Target, the Clp protease adapter protein ClpS from Gammaproteobacteria: MSKRLTKLLDITLEKEDMEGDIATEVARPKLQVPPMYKVVLLNDDYTPMDFVVDVLKRYFTMDEDRATVIMLEIHTKGRATCGLYSRDVAETKVAQINDYSKESGYPLLCIMEVDRQ

Starting design, a 94-residue minibinder: PSEEELLQAMKEEKGFTADEAKTLMKLLFDTAIRLAGSDDDLEKIESIMYDFARDFNEALPDYSVDFDVDKDLNVNVPVYNKKGRLIMRAHFSD

Predicted structure:
């Protein structure tokens, strides 16, 4: 098992390949990085604190201690950001969490918000 | 090649300004450090790479970047110039 303080970073400059130069320049639009999204849990008066901790551990890979801290933040501040993801990942987590809450009988609401730098 | 040789080649061969080349190298090195702390977690890797791409777009508006994470969780990062031509690749691995 090998652990490093950095990943290996290998950088290759693309040389002027006559084949690459002959293969017509492709006018590409600037590649847009999709906006990132906060996945947020909202407080309510009905969802047990233990269920919120379960959601945080299950869907955000938090350990018990961190999940408890975030659950308390949700309770005291009304909401907490639980993670930051690409749109597709955020949508999946929101859907899974809201379905899991509904199946469990609780009104816990998960939303996503664009990360407005 | 040494960092100085790479920076010079980026400027001479690929049209980066000195500031653009140094900024890109710093972003790549900082990302290599962050990826080492990702614990082979795909969601963390993607989050790190989206942070990199956001910072890239802010710092290097004349260039474009994409990324791809393979099944072994190695990350390939093609960099394109304003005309869409691939000019550089970065690759992160164990």

The site on ClpS includes an extended segment from L5 to D17, whose central strand carries the hydrophobic L9, I11 and L13. It also takes in L42, the stretch from P107 to M112, and a helix bearing E91.

All structures here are computed, and every verdict on binding comes from a predicted interface score, not a measurement. Each mutant is built on the working design, the best binder so far. At first that is the starting design, which cannot be placed on the target with confidence.

## Mutant 1

Problem: Binder L35 lies in a loop and has no reliable contacts. What does L35->Q do?

Solution: Predicted affinity is lower, so the mutation is dropped. Neither version docks convincingly, leaving no contacts to explain the difference.

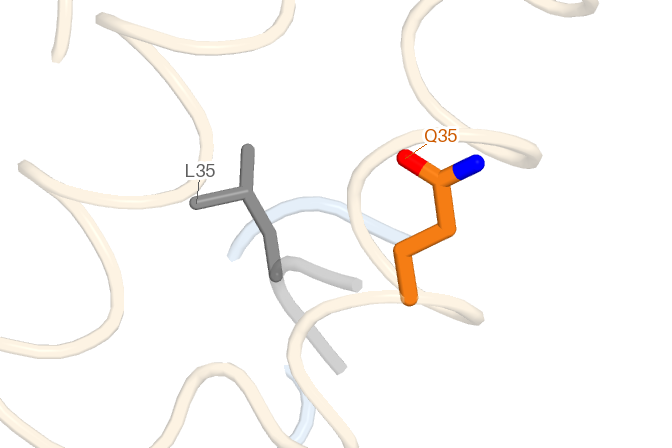
L35->Q, with the old side chain gray and the new one orange; target residues, blue in close-ups, are too distant to appear. Only one of the repeated predictions is pictured each time, with dashes for its possible hydrogen bonds; the text goes by what most predictions agree on, which may be fewer bonds.

## Mutant 2

Problem: A32->K/D66->R/Y80->W/R85->H changes three loop residues and position 80 in the binder's second strand, none with an established partner. How does it fare?

Solution: The modelled interface improves, and this becomes the working design. The binder now has a defined pose, with K32 against target K7 and L9, R66 against L109, and W80 across L42, L109 and I111. Binder H85 hydrogen-bonds to target E91 and touches M112. The broad tryptophan ring plausibly suits the hydrophobic patch, but the four mutations share the credit.

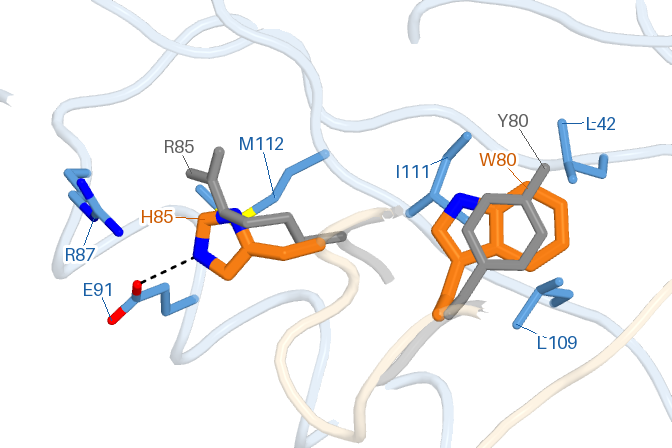
R85->H and Y80->W with target L42, R87, E91, L109, I111 and M112.

## Mutant 3

Problem: N57, in the binder's third helix, makes no lasting contact with ClpS. Does N57->R matter?

Solution: The mutant is expected to be a stronger binder, and R57 is kept. Arginine finds no steady partner on the target either, so the contacts do not explain the gain.

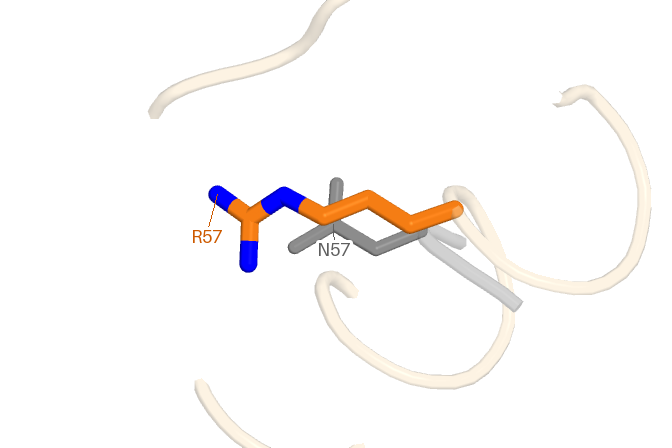
N57->R, with no target residue near enough to show.

## Mutant 4

Problem: M88, in the binder's third strand, rests on target I11 and L13. The binder's terminal D94 touches target R4 and forms a salt bridge with K7. What follows from M88->H/D94->H?

Solution: Predicted affinity is far lower, and the mutant is discarded. No reliable pose remains. Histidine is more polar than methionine and lacks aspartate's negative charge, so either mutation could be responsible.

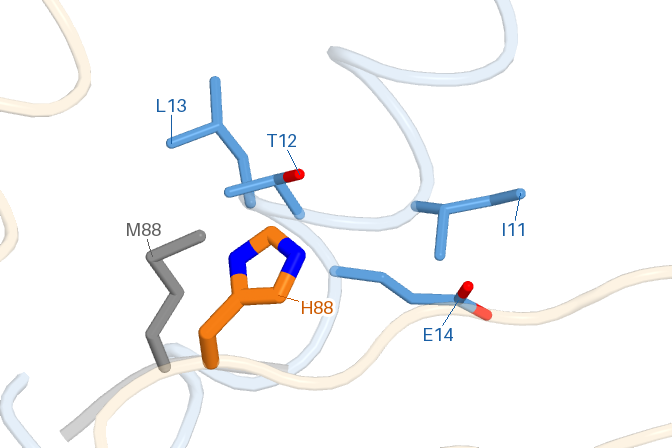
M88->H with target I11, T12, L13 and E14.

## Mutant 5

Problem: Binder R66 lies against target L109 and hydrogen-bonds to the backbone of P107. What is the effect of R66->E?

Solution: It is expected to reduce affinity sharply, so R66 stays. The binder's placement becomes uncertain. Glutamate cannot donate a hydrogen bond to a backbone carbonyl, and nearby target D44 may also repel it.

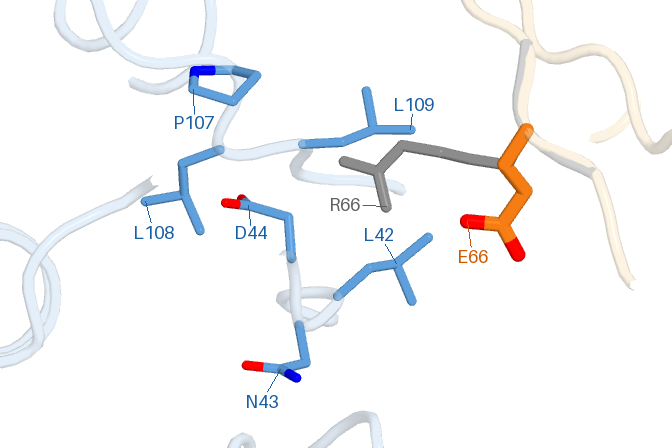
R66->E with target residues including D44, P107 and L109.

## Mutant 6

Problem: Binder I87 and R89, in the third strand, pair backbones with target E14 and T12, and R89 forms a salt bridge with E14. Binder R66 contacts target P107 and L109, while D94 contacts R4 and K7. How does R66->E/I87->T/R89->Y/D94->P compare?

Solution: It is far inferior by the score and is set aside. There is no dependable pose. R66->E does this much alone, so the cost of the other mutations is unknown, although two remove salt-bridging charges.

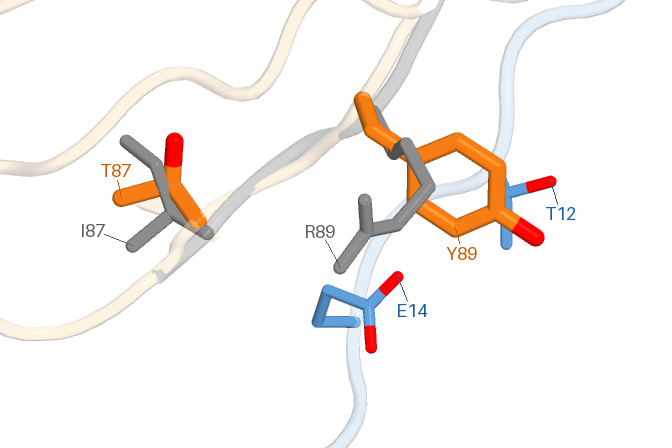
R89->Y and I87->T with target T12 and E14.

## Mutant 7

Problem: In a binder loop, L35 touches target K7, and A36 touches target L5 and T6. What happens with L35->Q/A36->S?

Solution: Predicted affinity is higher, and both mutations are carried forward. Binder Q35 pairs backbones with target L5 and hydrogen-bonds to K7, while S36 only grazes target residues 2 to 4. Binder K32 leaves target K7 and L9, but I33 gains packing and a backbone bond with K7, and R34 meets T6.

The added backbone pairing probably secures this end of the target segment. L35->Q alone is unfavorable in the starting design, so the gain may depend on S36 or on the mutations adopted since.

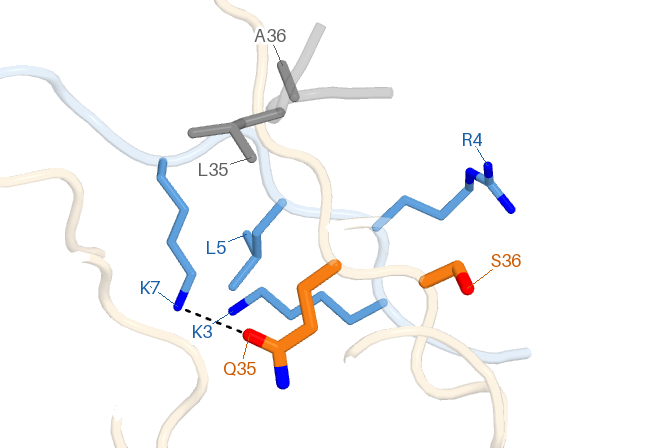
L35->Q/A36->S with target K3, R4, L5 and K7.

## Mutant 8

Problem: F29, in the binder's second helix, sits against target L9 and I11. What does F29->H bring?

Solution: This mutant is superior by the score and becomes the working design. H29 keeps the contact with target L9 but loses I11. A smaller, more polar ring may be easier to accommodate, though the contacts offer no clear explanation.

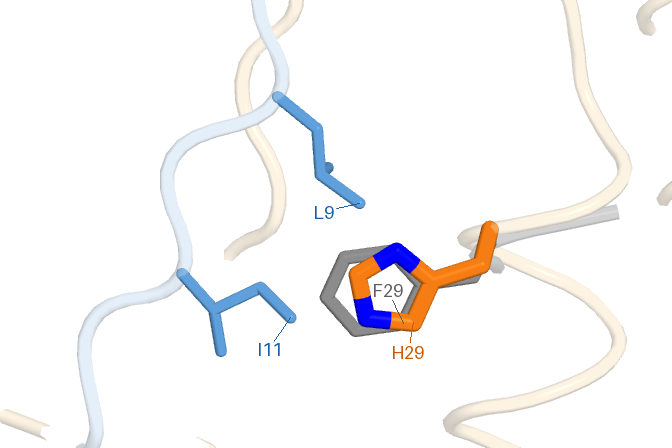
F29->H with target L9 and I11.

## Mutant 9

Problem: The backbone of binder D72 bonds to target K7, which L73 brushes. Binder R89 engages target T12 and E14, and S93 pairs backbones with L8. Where does D72->N/L73->K/R89->H/S93->N stand?

Solution: The modelled interface deteriorates, and nothing is kept. The third strand stays paired and binder K73 takes over the bond to target K7, but H89 offers E14 a hydrogen bond in place of a salt bridge. Binder I33 and H29 lose target K7 and L9, as K32 and S36 gain contacts there. The lost charge pair and the shifted loop are both plausible causes.

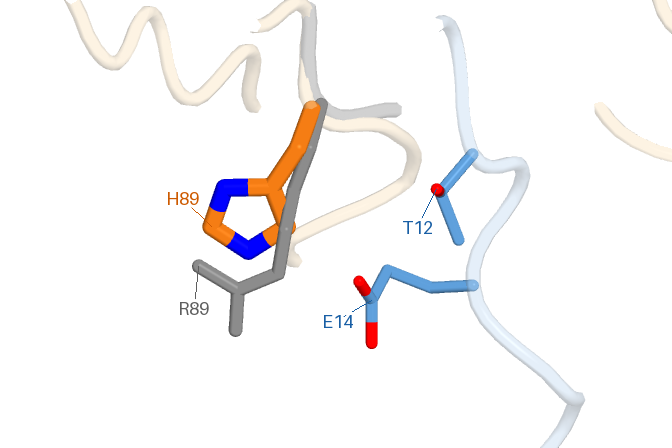
R89->H with target T12 and E14.

## Mutant 10

Problem: In the binder's helices, E13 skims target L13, and L28 rests on target I11. Binder R34 touches target T6, and S93 pairs with L8. What comes of E13->L/L28->I/R34->P/S93->E?

Solution: A much weaker binder is expected, so the working design stands. The mutant has no trustworthy pose. Proline may distort the loop that follows the target backbone, and isoleucine may fit the helix less well, but neither effect is isolated.

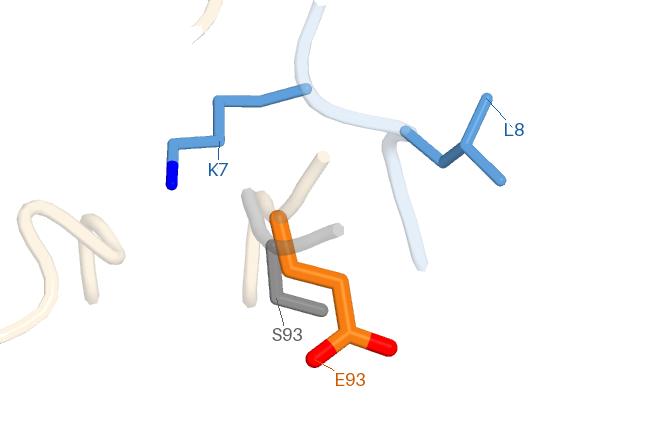
S93->E with target K7 and L8.

## Mutant 11

Problem: Binder loop residues S64 and K83 touch target L109 and E91, respectively. In the third strand, A90 lightly meets target L9 to I11, and H91 pairs backbones with D10. What does S64->D/K83->E/A90->K/H91->D do?

Solution: Predicted affinity falls steeply, and the set is rejected. Docking is no longer reliable. New acids near target E91 and D10 could be repelled, and lysine may not fit where alanine sits.

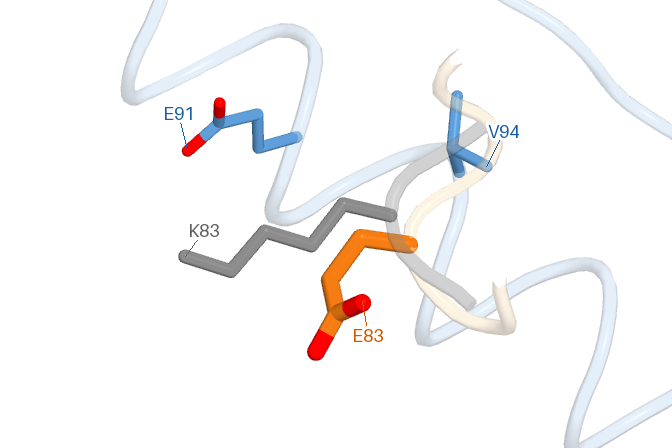
K83->E with target E91 and V94.

## Mutant 12

Problem: Binder Q35 hydrogen-bonds to target K7 and pairs backbones with L5. How does Q35->I fare?

Solution: It is inferior by the score, and Q35 remains. I35 merely leans on target K7. Binder I33 and H29 lose their contacts, while K32 returns to target K7 and L9 and S36 meets T6. This resembles the arrangement with leucine at 35, suggesting that in this pose glutamine supports the loop's backbone pairing better than an aliphatic residue does.

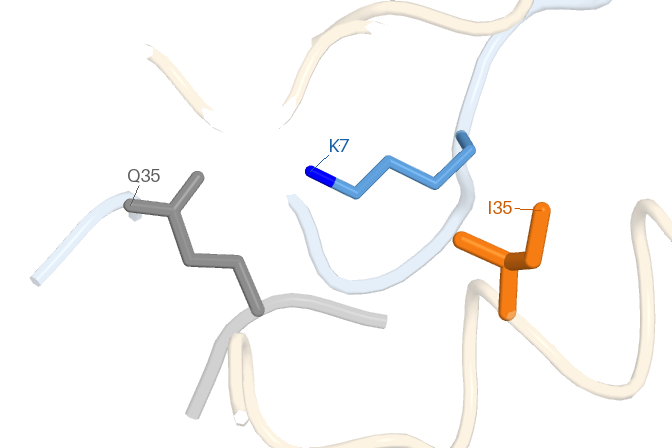
Q35->I with target K7.

## Mutant 13

Problem: Binder S64 touches target L109, and F92, in the third strand, lies on target L9. What is the result of S64->L/F92->D?

Solution: The pair is expected to reduce affinity greatly and is not adopted. No clear pose emerges. Putting a charge against a leucine in place of an aromatic ring is a likely cause, though extra bulk at 64 may contribute.

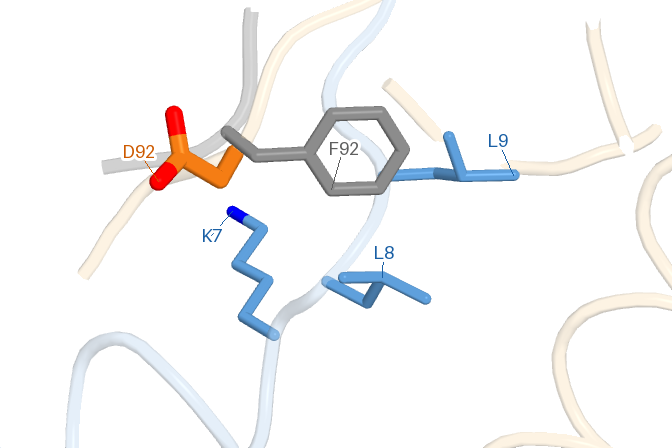
F92->D with target K7, L8 and L9.

## Mutant 14

Problem: Binder L28 contacts target I11, Q35 bonds to L5 and K7, R66 holds P107 and L109, and L73 grazes K7. What about L28->E/Q35->F/R66->L/L73->I?

Solution: The modelled interface deteriorates badly, and all four are dropped. The binder cannot be placed with confidence. Two hydrogen-bonding side chains vanish and a charge arrives beside target I11, any of which might account for the loss.

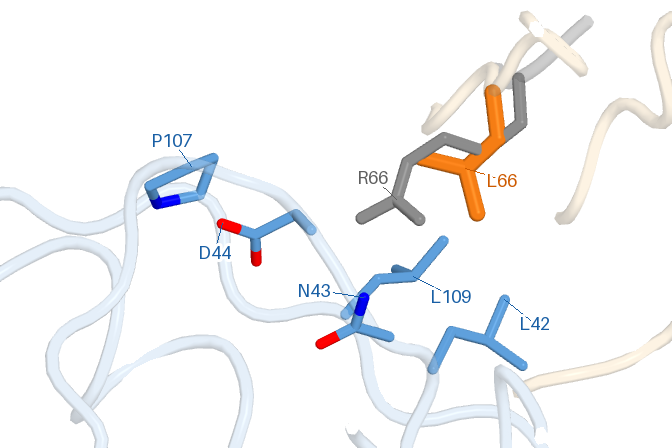
R66->L with target L42, N43, D44, P107 and L109.

## Mutant 15

Problem: Binder H91 meets target D10 through a backbone hydrogen bond. Does H91->Y change anything?

Solution: Predicted affinity is much lower, so H91 is retained. Y91 pairs backbones with both target L9 and D10 and rests against L9, which binder H29 loses. The binder loop slips by one residue, with I33 pairing to target T6 instead of K7 and Q35 reaching R4. This altered register may cost more than the new contacts supply.

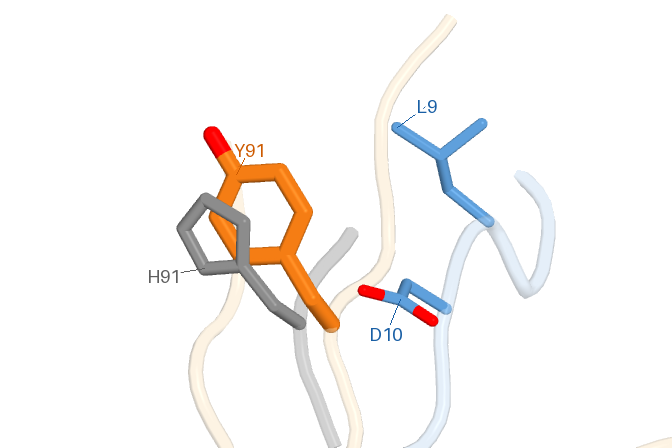
H91->Y with target L9 and D10.

## Mutant 16

Problem: Binder S36 has no steady partner, and L86 touches target E14. Binder R89 and D94 form salt bridges with target E14 and K7. How does S36->N/L86->F/R89->E/D94->P compare?

Solution: It is expected to be a far weaker binder and is discarded. Its pose is unresolved. Neither salt bridge is possible now, and binder E89 may repel target E14, although the individual effects cannot be separated.

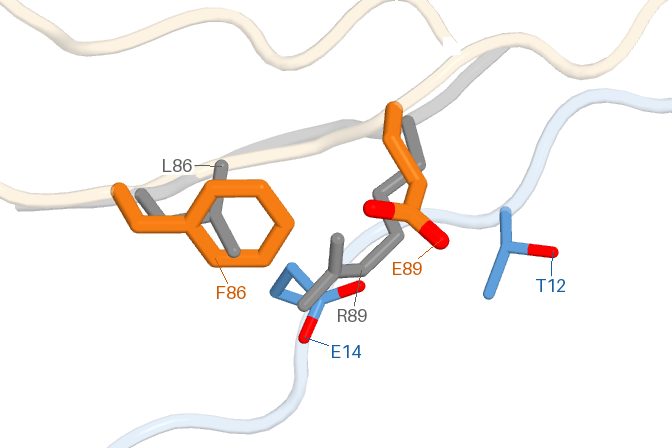
R89->E and L86->F with target T12 and E14.

## Mutant 17

Problem: L73, in the binder's second strand, only just reaches target K7. What does L73->F do?

Solution: Predicted affinity is essentially unchanged, and L73 stays. Phenylalanine makes the same glancing contact, probably because this side chain lies at the margin of the interface.

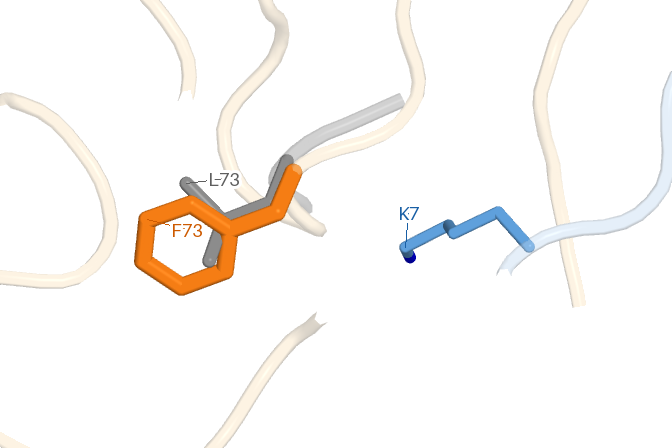
L73->F with target K7.

## Mutant 18

Problem: Binder R66 still touches target L109 and bonds to the P107 backbone. What happens with R66->L alone?

Solution: The mutant is far inferior by the score, so arginine is kept. A reliable pose is lost. Leucine, like glutamate, cannot donate the hydrogen bond, which suggests that arginine's reach and positive, bond-donating tip matter more than hydrophobic contact alone.

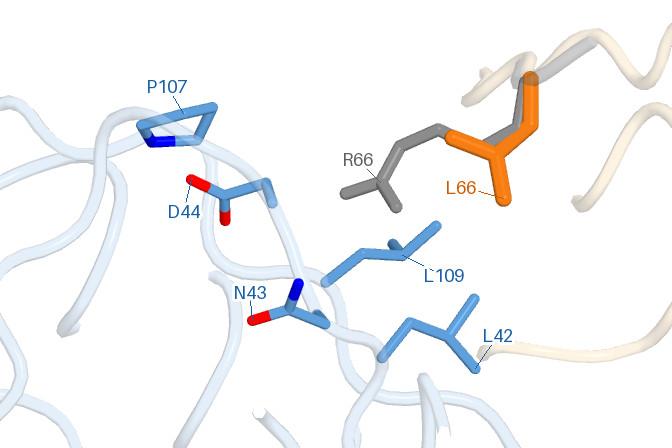
R66->L with target residues including L42, P107 and L109.

## What ClpS wants from a binder

The best design overall is mutant 8, which carries F29->H/A32->K/L35->Q/A36->S/N57->R/D66->R/Y80->W/R85->H. Its interface is modelled with confidence, and its predicted affinity is far higher than that of the starting design.

Final sequence: PSEEELLQAMKEEKGFTADEAKTLMKLLHDTKIRQSGSDDDLEKIESIMYDFARDFREALPDYSVRFDVDKDLNVNVPVWNKKGHLIMRAHFSD

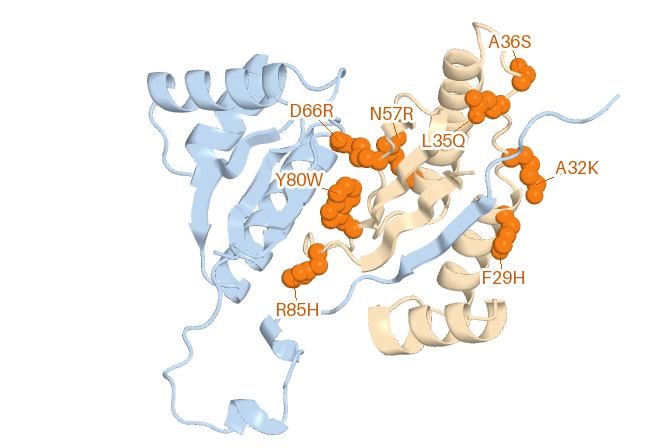
The final complex, with the target pale blue, the binder pale orange and side chains that differ from the start as orange spheres.

The predictions favor a binder that pairs backbones with the target's extended segment. Binder I87, R89, H91 and S93 bond to target E14, T12, D10 and L8, while binder I33 and Q35 bond to target K7 and L5. The target's L9, I11 and L13 are covered by mostly nonpolar side chains, including binder L6, M10, M25, L28, M88 and F92, with histidine preferred to phenylalanine at 29.

On the rest of the site, the clearest preference is for arginine at binder position 66, reaching the backbone of target P107. The favored design also sets a large aromatic, W80, on target L42, L109 and I111, and a hydrogen-bonding H85 at target E91. Binder R89 and D94 supply opposite charges for target E14 and K7. These four positions are tested only in combinations, so their individual worth is less certain.

The predictions argue against glutamate or leucine at binder position 66, isoleucine in place of glutamine at 35, and tyrosine at 91. More tentatively, they disfavor polar or charged replacements at 28, 88 and 92, acids facing target acids, and proline beside the paired stretches of backbone.